# A nanobody against the strand face of a SiaC family protein

An isoleucine lay exposed on a β-strand at the heart of this site, with valines to one side and polar and acidic side chains around the rim. The target was a SiaC family regulatory phosphoprotein domain-containing protein from Cytophagales, and the binder was a nanobody of 124 residues. Every structure and binding effect described here was computed, and none was measured.

Target sequence: MLRPLHLERKPDTPAVKFDLNGTLSVAGRSLPENAESFYKPLIDWVDRYADTAEPAVTVLTIELEYFNSSSVKQILMILLKLEELHRKEGKEVQVIWSYNQDDELMEMKGREMESLIDLPFSMQAYSL

Starting nanobody: QVQLVESGGGLVQAGDSLRVSCAGSGFTFLLYFMGWFRQAPGKEREFVASILPSGTAYYADSVRGRFTISRDNAESMMYLQMNSLKPEDTAVYYCAAIRIGRKITVGGGGFDYWGQGTQVTVSS

A model of the two together, with the target as the first chain:
């Protein structure tokens, strides 16, 4: 039985809130010493969720202040699993990419992610 | 069709707290950015707060630290808890919504759907 996945925020790893009602979020900083190890439970969770999801709508919010190059592939794998869900009849996935308005690099990274997958992105700039 | 109905406004004294609510119907609440705006007599409508489906909130500088926006996606409700109210907070408060996937900016320009408003009056 799939259960919600909640991880607390730490200085070098993001908070994670993956709920069965279709609300998914990753927030904070992603600088894991081993990105594959940190993200494996997230990817496994999303894979099972995409197979068994009951809600018609899933919204993933990415609110990363910073992430390293080793996290890029892991985040992309999460997005690719949700793309599979988005393609199922009666299912919709939306991505919110939230970034500091003064962080041109993070904006660019979000647009690069958007370009690599077939999911609708909403680019949300914020100020501190 | 999208419907937004505010409630909970009233008359309070400076320093008091008040909670206003917004009930949404006719749409899938999770797919919408939600926000609060306010309009004082003779002034333009101004942004107060907005909230993502995830619960992440953004605030105008004038209310930061005093107001808290929240949403209950299961009940299709949004709330604004207003603490330490000042006479300058007197306004009609509007609930607003826009579907995610539409382009918006921080500060909330371009919301498509609006409630009727609820009056908040703060006496000195």
């Amino acid at each position: 039985m799939l259960r919600p996945l909640h991880l607390e925020r730490k200085p070098d790893t993001p908070a994670v809130k993956f709920d069965l009602n279709g609300t998914l979020s990753v927030a904070g900083r992603s600088l894991p010493e081993n990105a594959e190890s940190f993200y494996k439970p997230l990817i496994d969770w999303v894979d099972r969720y995409a197979d068994t999801a009951e809600p018609a709508v899933t919204v993933l919010t990415i609110e990363l202040e910073y992430f390293n190059s080793s996290s890029v592939k892991q985040i992309l794998m999460i997005l690719l699993k949700l793309e599979e869900l988005h393609r199922k009849e009666g299912k919709e996935v939306q991505v919110i990419w939230s970034y500091n308005q003064d962080d041109e690099l993070m904006e660019m990274k979000g647009r690069e992610m958007e370009s690599l997958i077939d999911l609708p992105f909403s680019m949300q700039a914020y100020s501190l | 069709q999208v419907q937004l109905v505010e409630s909970g406004g009233g008359l309070v004294q400076a320093g008091d707290s008040l909670r206003v609510s917004c009930a949404g119907s006719g749409f899938t609440f999770l797919l919408y950015f939600m926000g609060w705006f306010r309009q004082a007599p003779g002034k333009e409508r101004e942004f107060v707060a907005s909230i993502l489906p995830s619960g992440t909130a953004y605030y105008a500088d004038s209310v930061r630290g005093r107001f808290t926006i929240s949403r209950d996606n299961a009940e299709s409700m949004m709330y604004l808890q207003m603490n330490s109210l000042k006479p300058e907070d007197t306004a009609v408060y509007y609930c607003a919504a826009i579907r995610i996937g539409r382009k918006i900016t921080v500060g909330g320009g371009g919301f498509d759907y609006w409630g009727q408003g609820t009056q908040v009056t703060v006496s000195s």

Numbering runs sequentially along each chain and follows no antibody scheme. The binder's F33, P53 and I100 surrounded that isoleucine, target I96. Each round made replacements in the template, meaning the best design so far.

## The valine patch and the CDR2 rim

Round 1 combined L31→Y and T56→N. In CDR1, L31 had rested on target V57, while in CDR2, T56 had hydrogen-bonded to target E63. Predicted binding was sharply reduced, and no reliable complex emerged. Tyrosine may have been too bulky, or asparagine poorly shaped for the hydrogen bond.

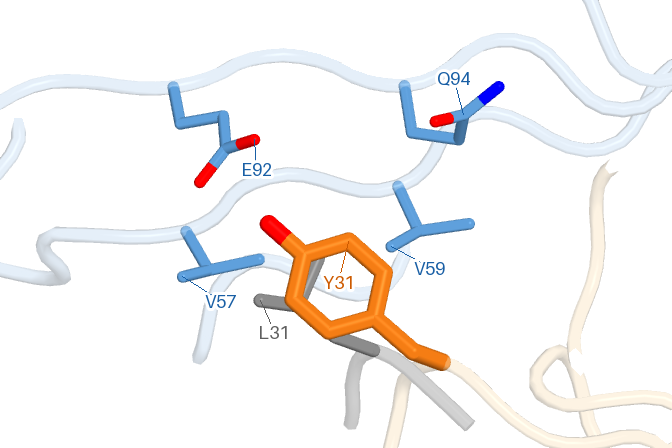
L31→Y near target V57, V59, E92 and Q94, with the old side chain gray, the new one orange and the target's residues blue. Here and below, any dashes link polar atoms that lie close in one sampled model; the text counts only contacts that most of the models share.

Round 2 made L30→W and T105→S. L30 had lain against target V57 and V59, and T105 had no steady partner. Compared with the template, this binder showed a large loss of predicted affinity and could not be placed with confidence. The big indole seemed the likelier cause, since it replaced a contact residue.

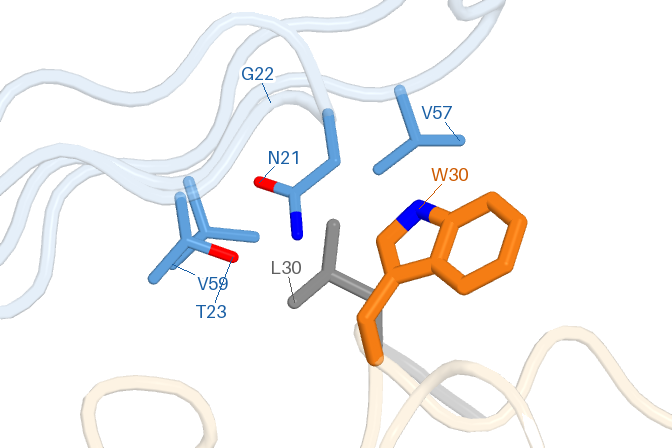
L30→W, laid onto the earlier design's pose, beside target G22, V57 and V59.

Round 3 paired S54→T with I100→V. S54 had touched target T61 and hydrogen-bonded to E63, and I100 in CDR3 had covered target V59, Q94 and I96. Computationally, the variant bound far less favorably than the template, with no dependable pose. An added methyl may have crowded the rim, or a missing one loosened the centre.

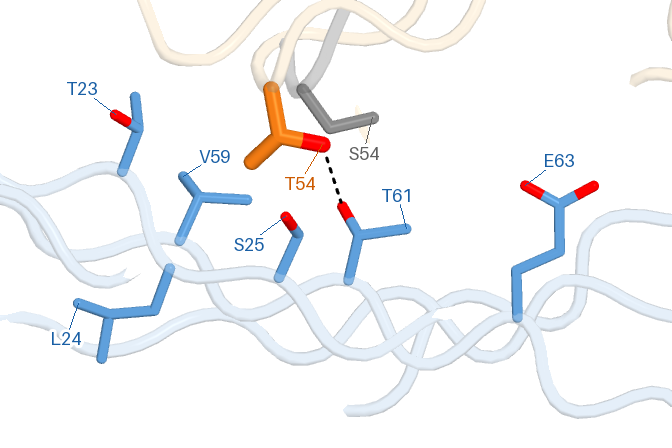
S54→T beside target S25, T61 and E63.

Round 4 tried L30→Q and Y58→L. L30 had sat on the target's valines, while Y58 had leaned on target Y126 and hydrogen-bonded to S98. Expected affinity went down steeply, leaving the binding geometry uncertain. A polar amide on a hydrophobic patch and the loss of an aromatic ring were both plausible costs.

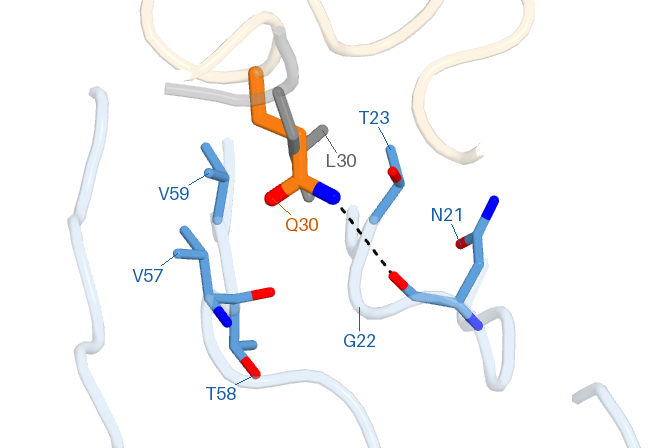
L30→Q beside target G22, V57 and V59.

Round 5 brought Y58→F and T105→I, removing the hydroxyl that met target S98 and enlarging a CDR3 residue with no steady contact. Set against the template, the variant was predicted to bind tighter, and both replacements were carried forward. F58 still lay on target Y126, I105 grazed target Q101 and A125, and the binder's F33 gained contact with target Q124. The hydrogen bond to S98 thus looked dispensable, although neither replacement could be credited alone.

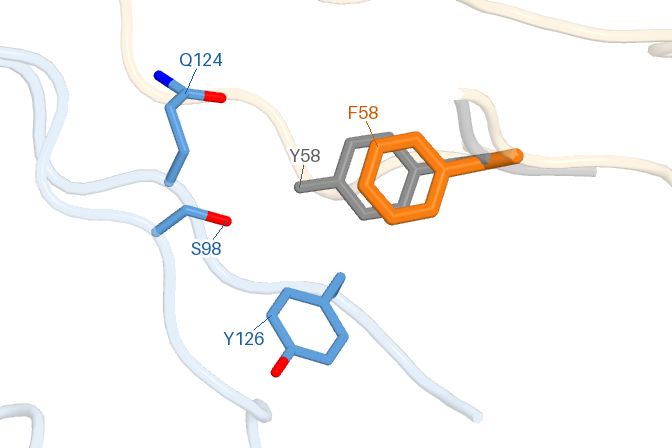
Y58→F with target S98, Q124 and Y126.

## The hydrophobic centre and its flanks

Round 6 made I100→R alone, where isoleucine had covered target V59, Q94 and I96. Modelled binding was greatly reduced, and no trustworthy pose remained. A long, charged side chain probably could neither match the isoleucine's fit nor pay for shedding water over this largely nonpolar surface.

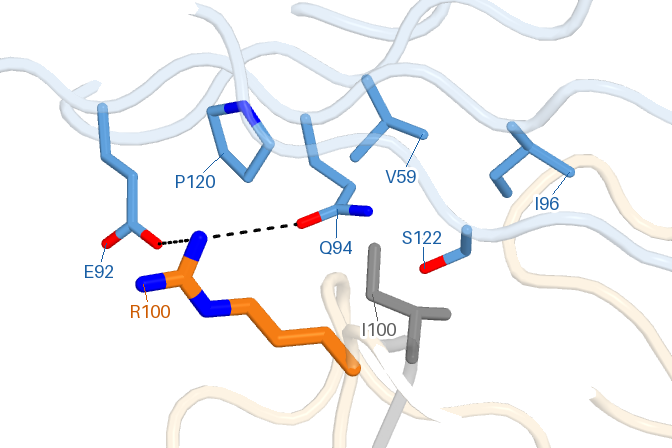
I100→R among target V59, E92, Q94 and I96.

Round 7 tested L30→F, at a leucine that in this template touched target G22, V57 and V59. Relative to the template, the binder suffered a large loss of computed affinity and had no well-defined position. Since phenylalanine is also hydrophobic, the result suggested that size and shape mattered here.

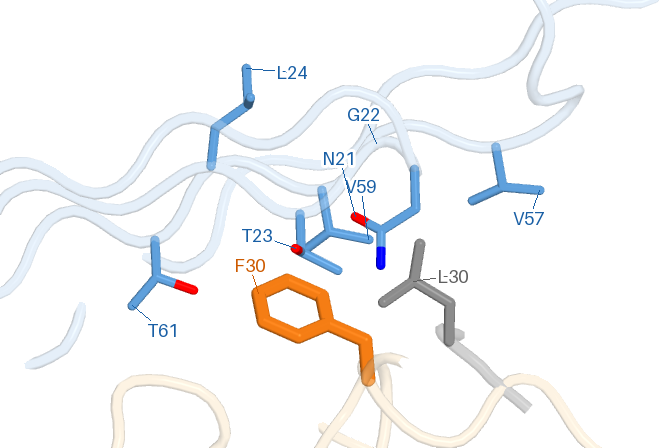
L30→F near target G22, T23, V57 and V59.

Round 8 joined S54→Y to R99→H. S54 had rested on target T61, and R99 had formed a salt bridge with target E92. In the calculation, this binder compared very unfavorably with the template, and its contacts could not be assigned. Histidine, shorter and mostly neutral, would probably lose the salt bridge, and tyrosine may have overfilled the serine's space.

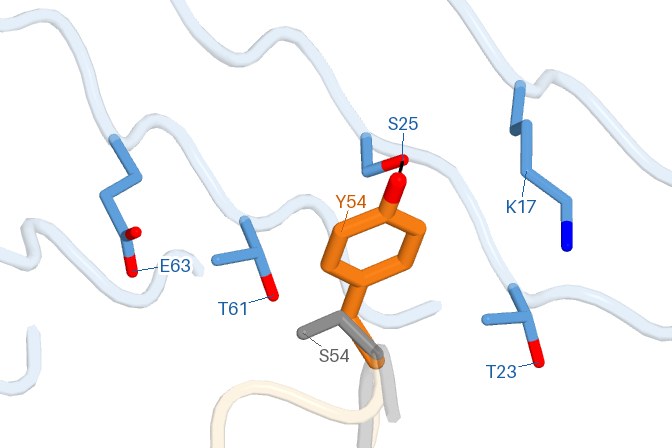
S54→Y near target T23, S25, T61 and E63.

Round 9 introduced L31→S and F58→G. L31 had contacted target V57 and Q94, and F58 had lain against target Y126. Predicted affinity fell a long way, with no convincing complex to inspect. Both replacements removed nonpolar surface, so either flank of the interface might have given way.

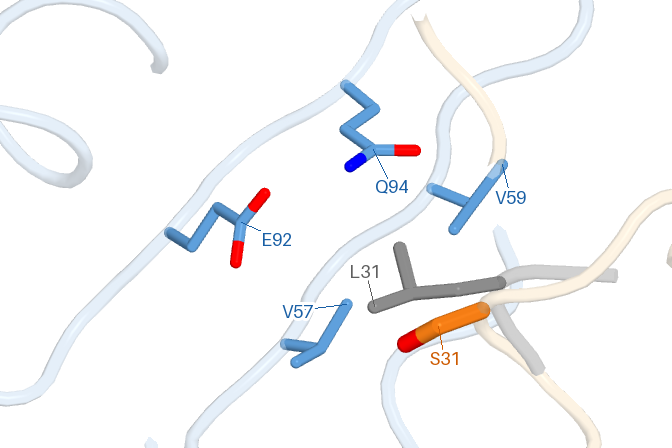
L31→S with target V57, V59, E92 and Q94.

## The Q124 edge and the CDR1 leucines

Round 10 made I104→Y in CDR3, where isoleucine had only brushed target Q124 and A125. The variant was modelled as binding tighter than the template and took its place. Y104 made just a glancing contact with Q124, so the contacts did not explain the gain.

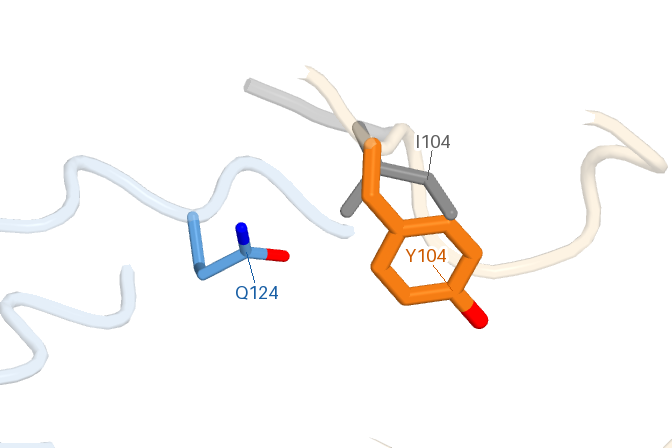
I104→Y beside target Q124.

Round 11 combined L30→V and L31→F. L30 had sat against target G22, V57 and V59, and L31 against target V57 and E92. Computed binding was much reduced, and the pose became unreliable. Both positions stayed hydrophobic, which again pointed to shape, though the shorter valine and the larger ring could not be judged separately.

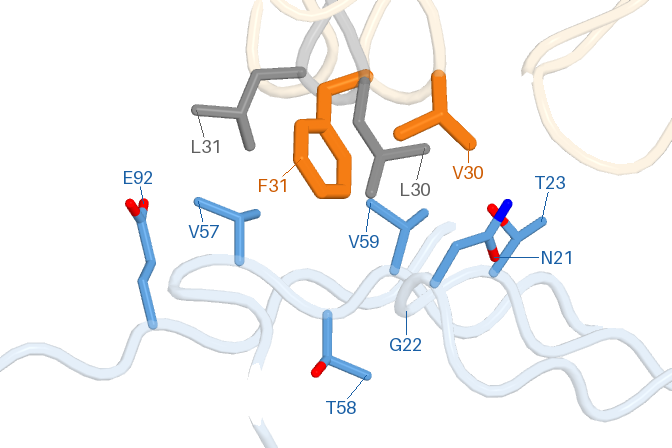
L30→V and L31→F near target G22, V57, V59 and E92.

Round 12 tried Y104→K, at the tyrosine that skimmed target Q124. In comparison with the template, the binder showed a loss of predicted affinity. Lysine touched Q124 just as lightly, leaving no clear structural explanation. A positive charge may have suited this edge less well than a neutral side chain.

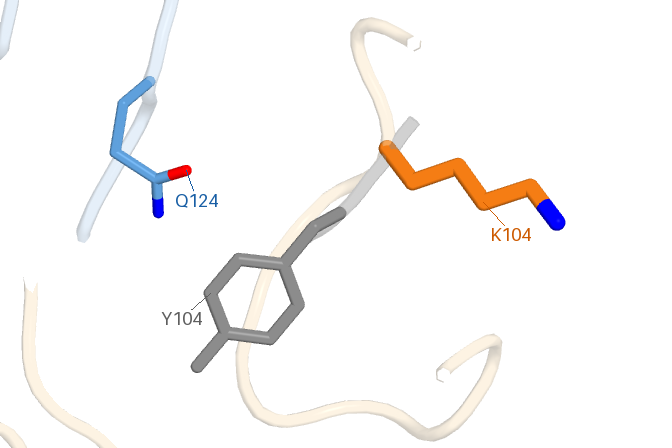
Y104→K beside target Q124.

## CDR2 and CDR1 across the strands

Round 13 paired L52→F with S54→N. L52 had scarcely reached target T61 and S98, while S54 had rested on T61. Computationally, this binder bound more favorably than the template, and both replacements were kept. F52 lay against target I96, S98 and Q124, and N54 hydrogen-bonded to target S25 and E63 while still touching T61. The ring plausibly filled space that leucine had left open, and the amide could reach farther along the polar rim than serine. Their separate contributions remained unknown.

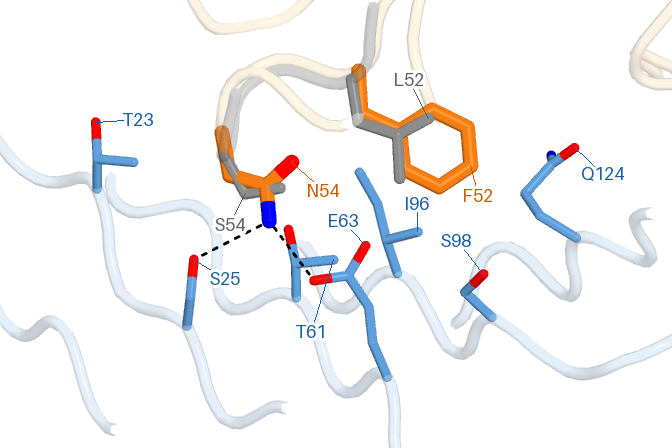
L52→F and S54→N with target S25, T61, E63, I96, S98 and Q124.

Round 14 made L30→E and L31→A, at the leucines that together covered target G22, V57, V59 and E92. Expected affinity dropped sharply, and no credible arrangement was found. Burying a carboxylate against valines would be costly, and alanine would probably leave part of the patch uncovered.

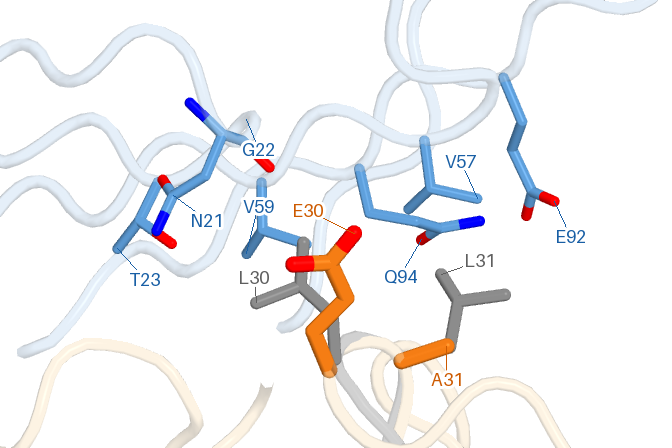
L30→E and L31→A, laid onto the earlier design's pose, near target G22, V57, V59 and E92.

Round 15 tested F33→S, where the ring had pressed on target I96 and Q124. The variant was predicted to bind more weakly than the template. S33 kept no steady contact, although the backbone of the binder's G101 gained a hydrogen bond to target S122. That bond apparently did not repay the lost packing over the central isoleucine.

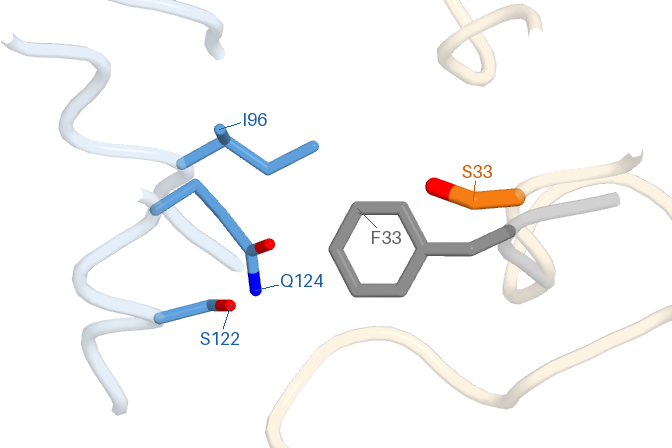
F33→S with target I96, S122 and Q124.

## Around Q124 and S98

Round 16 introduced Y104→S, at the tyrosine lightly touching target Q124. Predicted binding was essentially unchanged, and the template kept Y104. S104 hydrogen-bonded to Q124, as did the backbones of the binder's K103 and I105, while the binder's G101 backbone bonded to target S122. These bonds may only have offset the lost ring or the water they displaced. Taken with isoleucine and lysine, the result suggested a preference here for a neutral side chain bearing a hydroxyl.

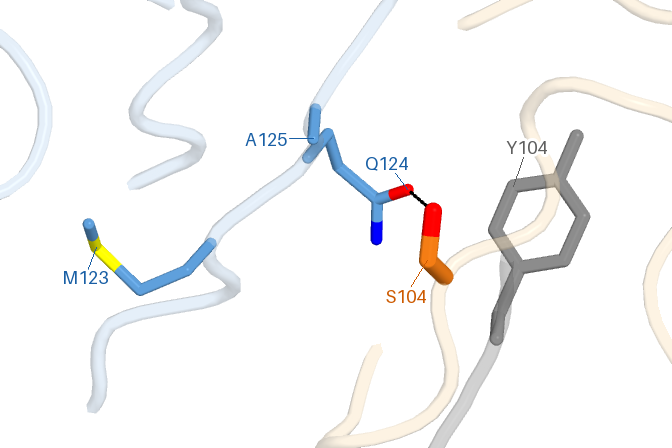
Y104→S beside target M123, Q124 and A125.

Round 17 made F52→R, where phenylalanine had spanned target I96, S98 and Q124. Against the template, the binder showed a large loss of modelled affinity, and its placement was uncertain. As at binder position 100, the likely difficulty was a charge brought up against the target's nonpolar I96.

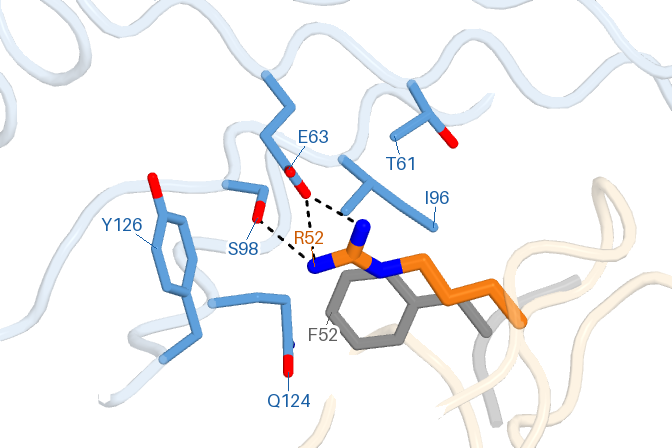
F52→R among target E63, I96, S98 and Q124.

## The whole interface

The best design was the template from round 13, carrying L52→F, S54→N, Y58→F, I104→Y and T105→I. It was predicted to bind far better than the starting nanobody, and its interface was modelled with confidence.

Final nanobody: QVQLVESGGGLVQAGDSLRVSCAGSGFTFLLYFMGWFRQAPGKEREFVASIFPNGTAFYADSVRGRFTISRDNAESMMYLQMNSLKPEDTAVYYCAAIRIGRKYIVGGGGFDYWGQGTQVTVSS

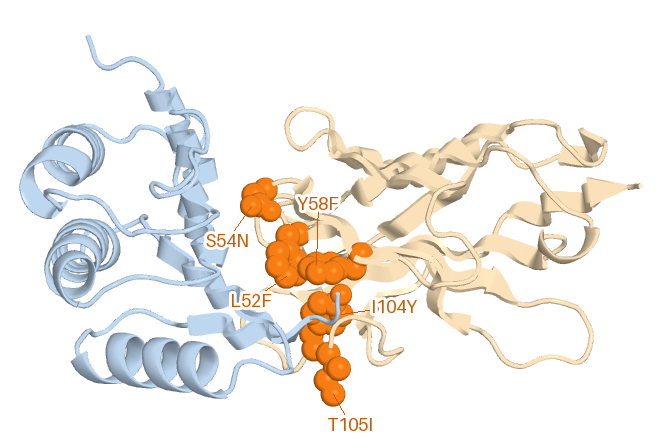
The final complex, with the target pale blue, the binder pale orange and the side chains that differ from the start as orange spheres.

The predictions favored a close-fitting hydrophobic cover over target V57, V59 and I96, supplied by the binder's L30, L31, F33, F52, P53 and I100. Single replacements supported leucine at 30, phenylalanine at 33 and 52, and isoleucine at 100. The case for L31 rested on paired replacements, and P53 was never varied.

Around that centre, the favored design matched the rim's chemistry. The binder's N54 and T56 offered compact hydrogen-bond donors to target E63, R99 paired with target E92, and F58 set a ring against target Y126, though none of these positions was changed alone. At binder position 104, tyrosine and serine served about equally, while I105 was peripheral and its own contribution unresolved.

The predictions disfavored arginine at 52 or 100, lysine at 104, trimming F33 to serine, and every variant that disturbed L30 or L31, even with another hydrophobic residue. They gave no net reward for extra hydrogen bonds along the target's Q124 edge when those came with the loss of an aromatic side chain.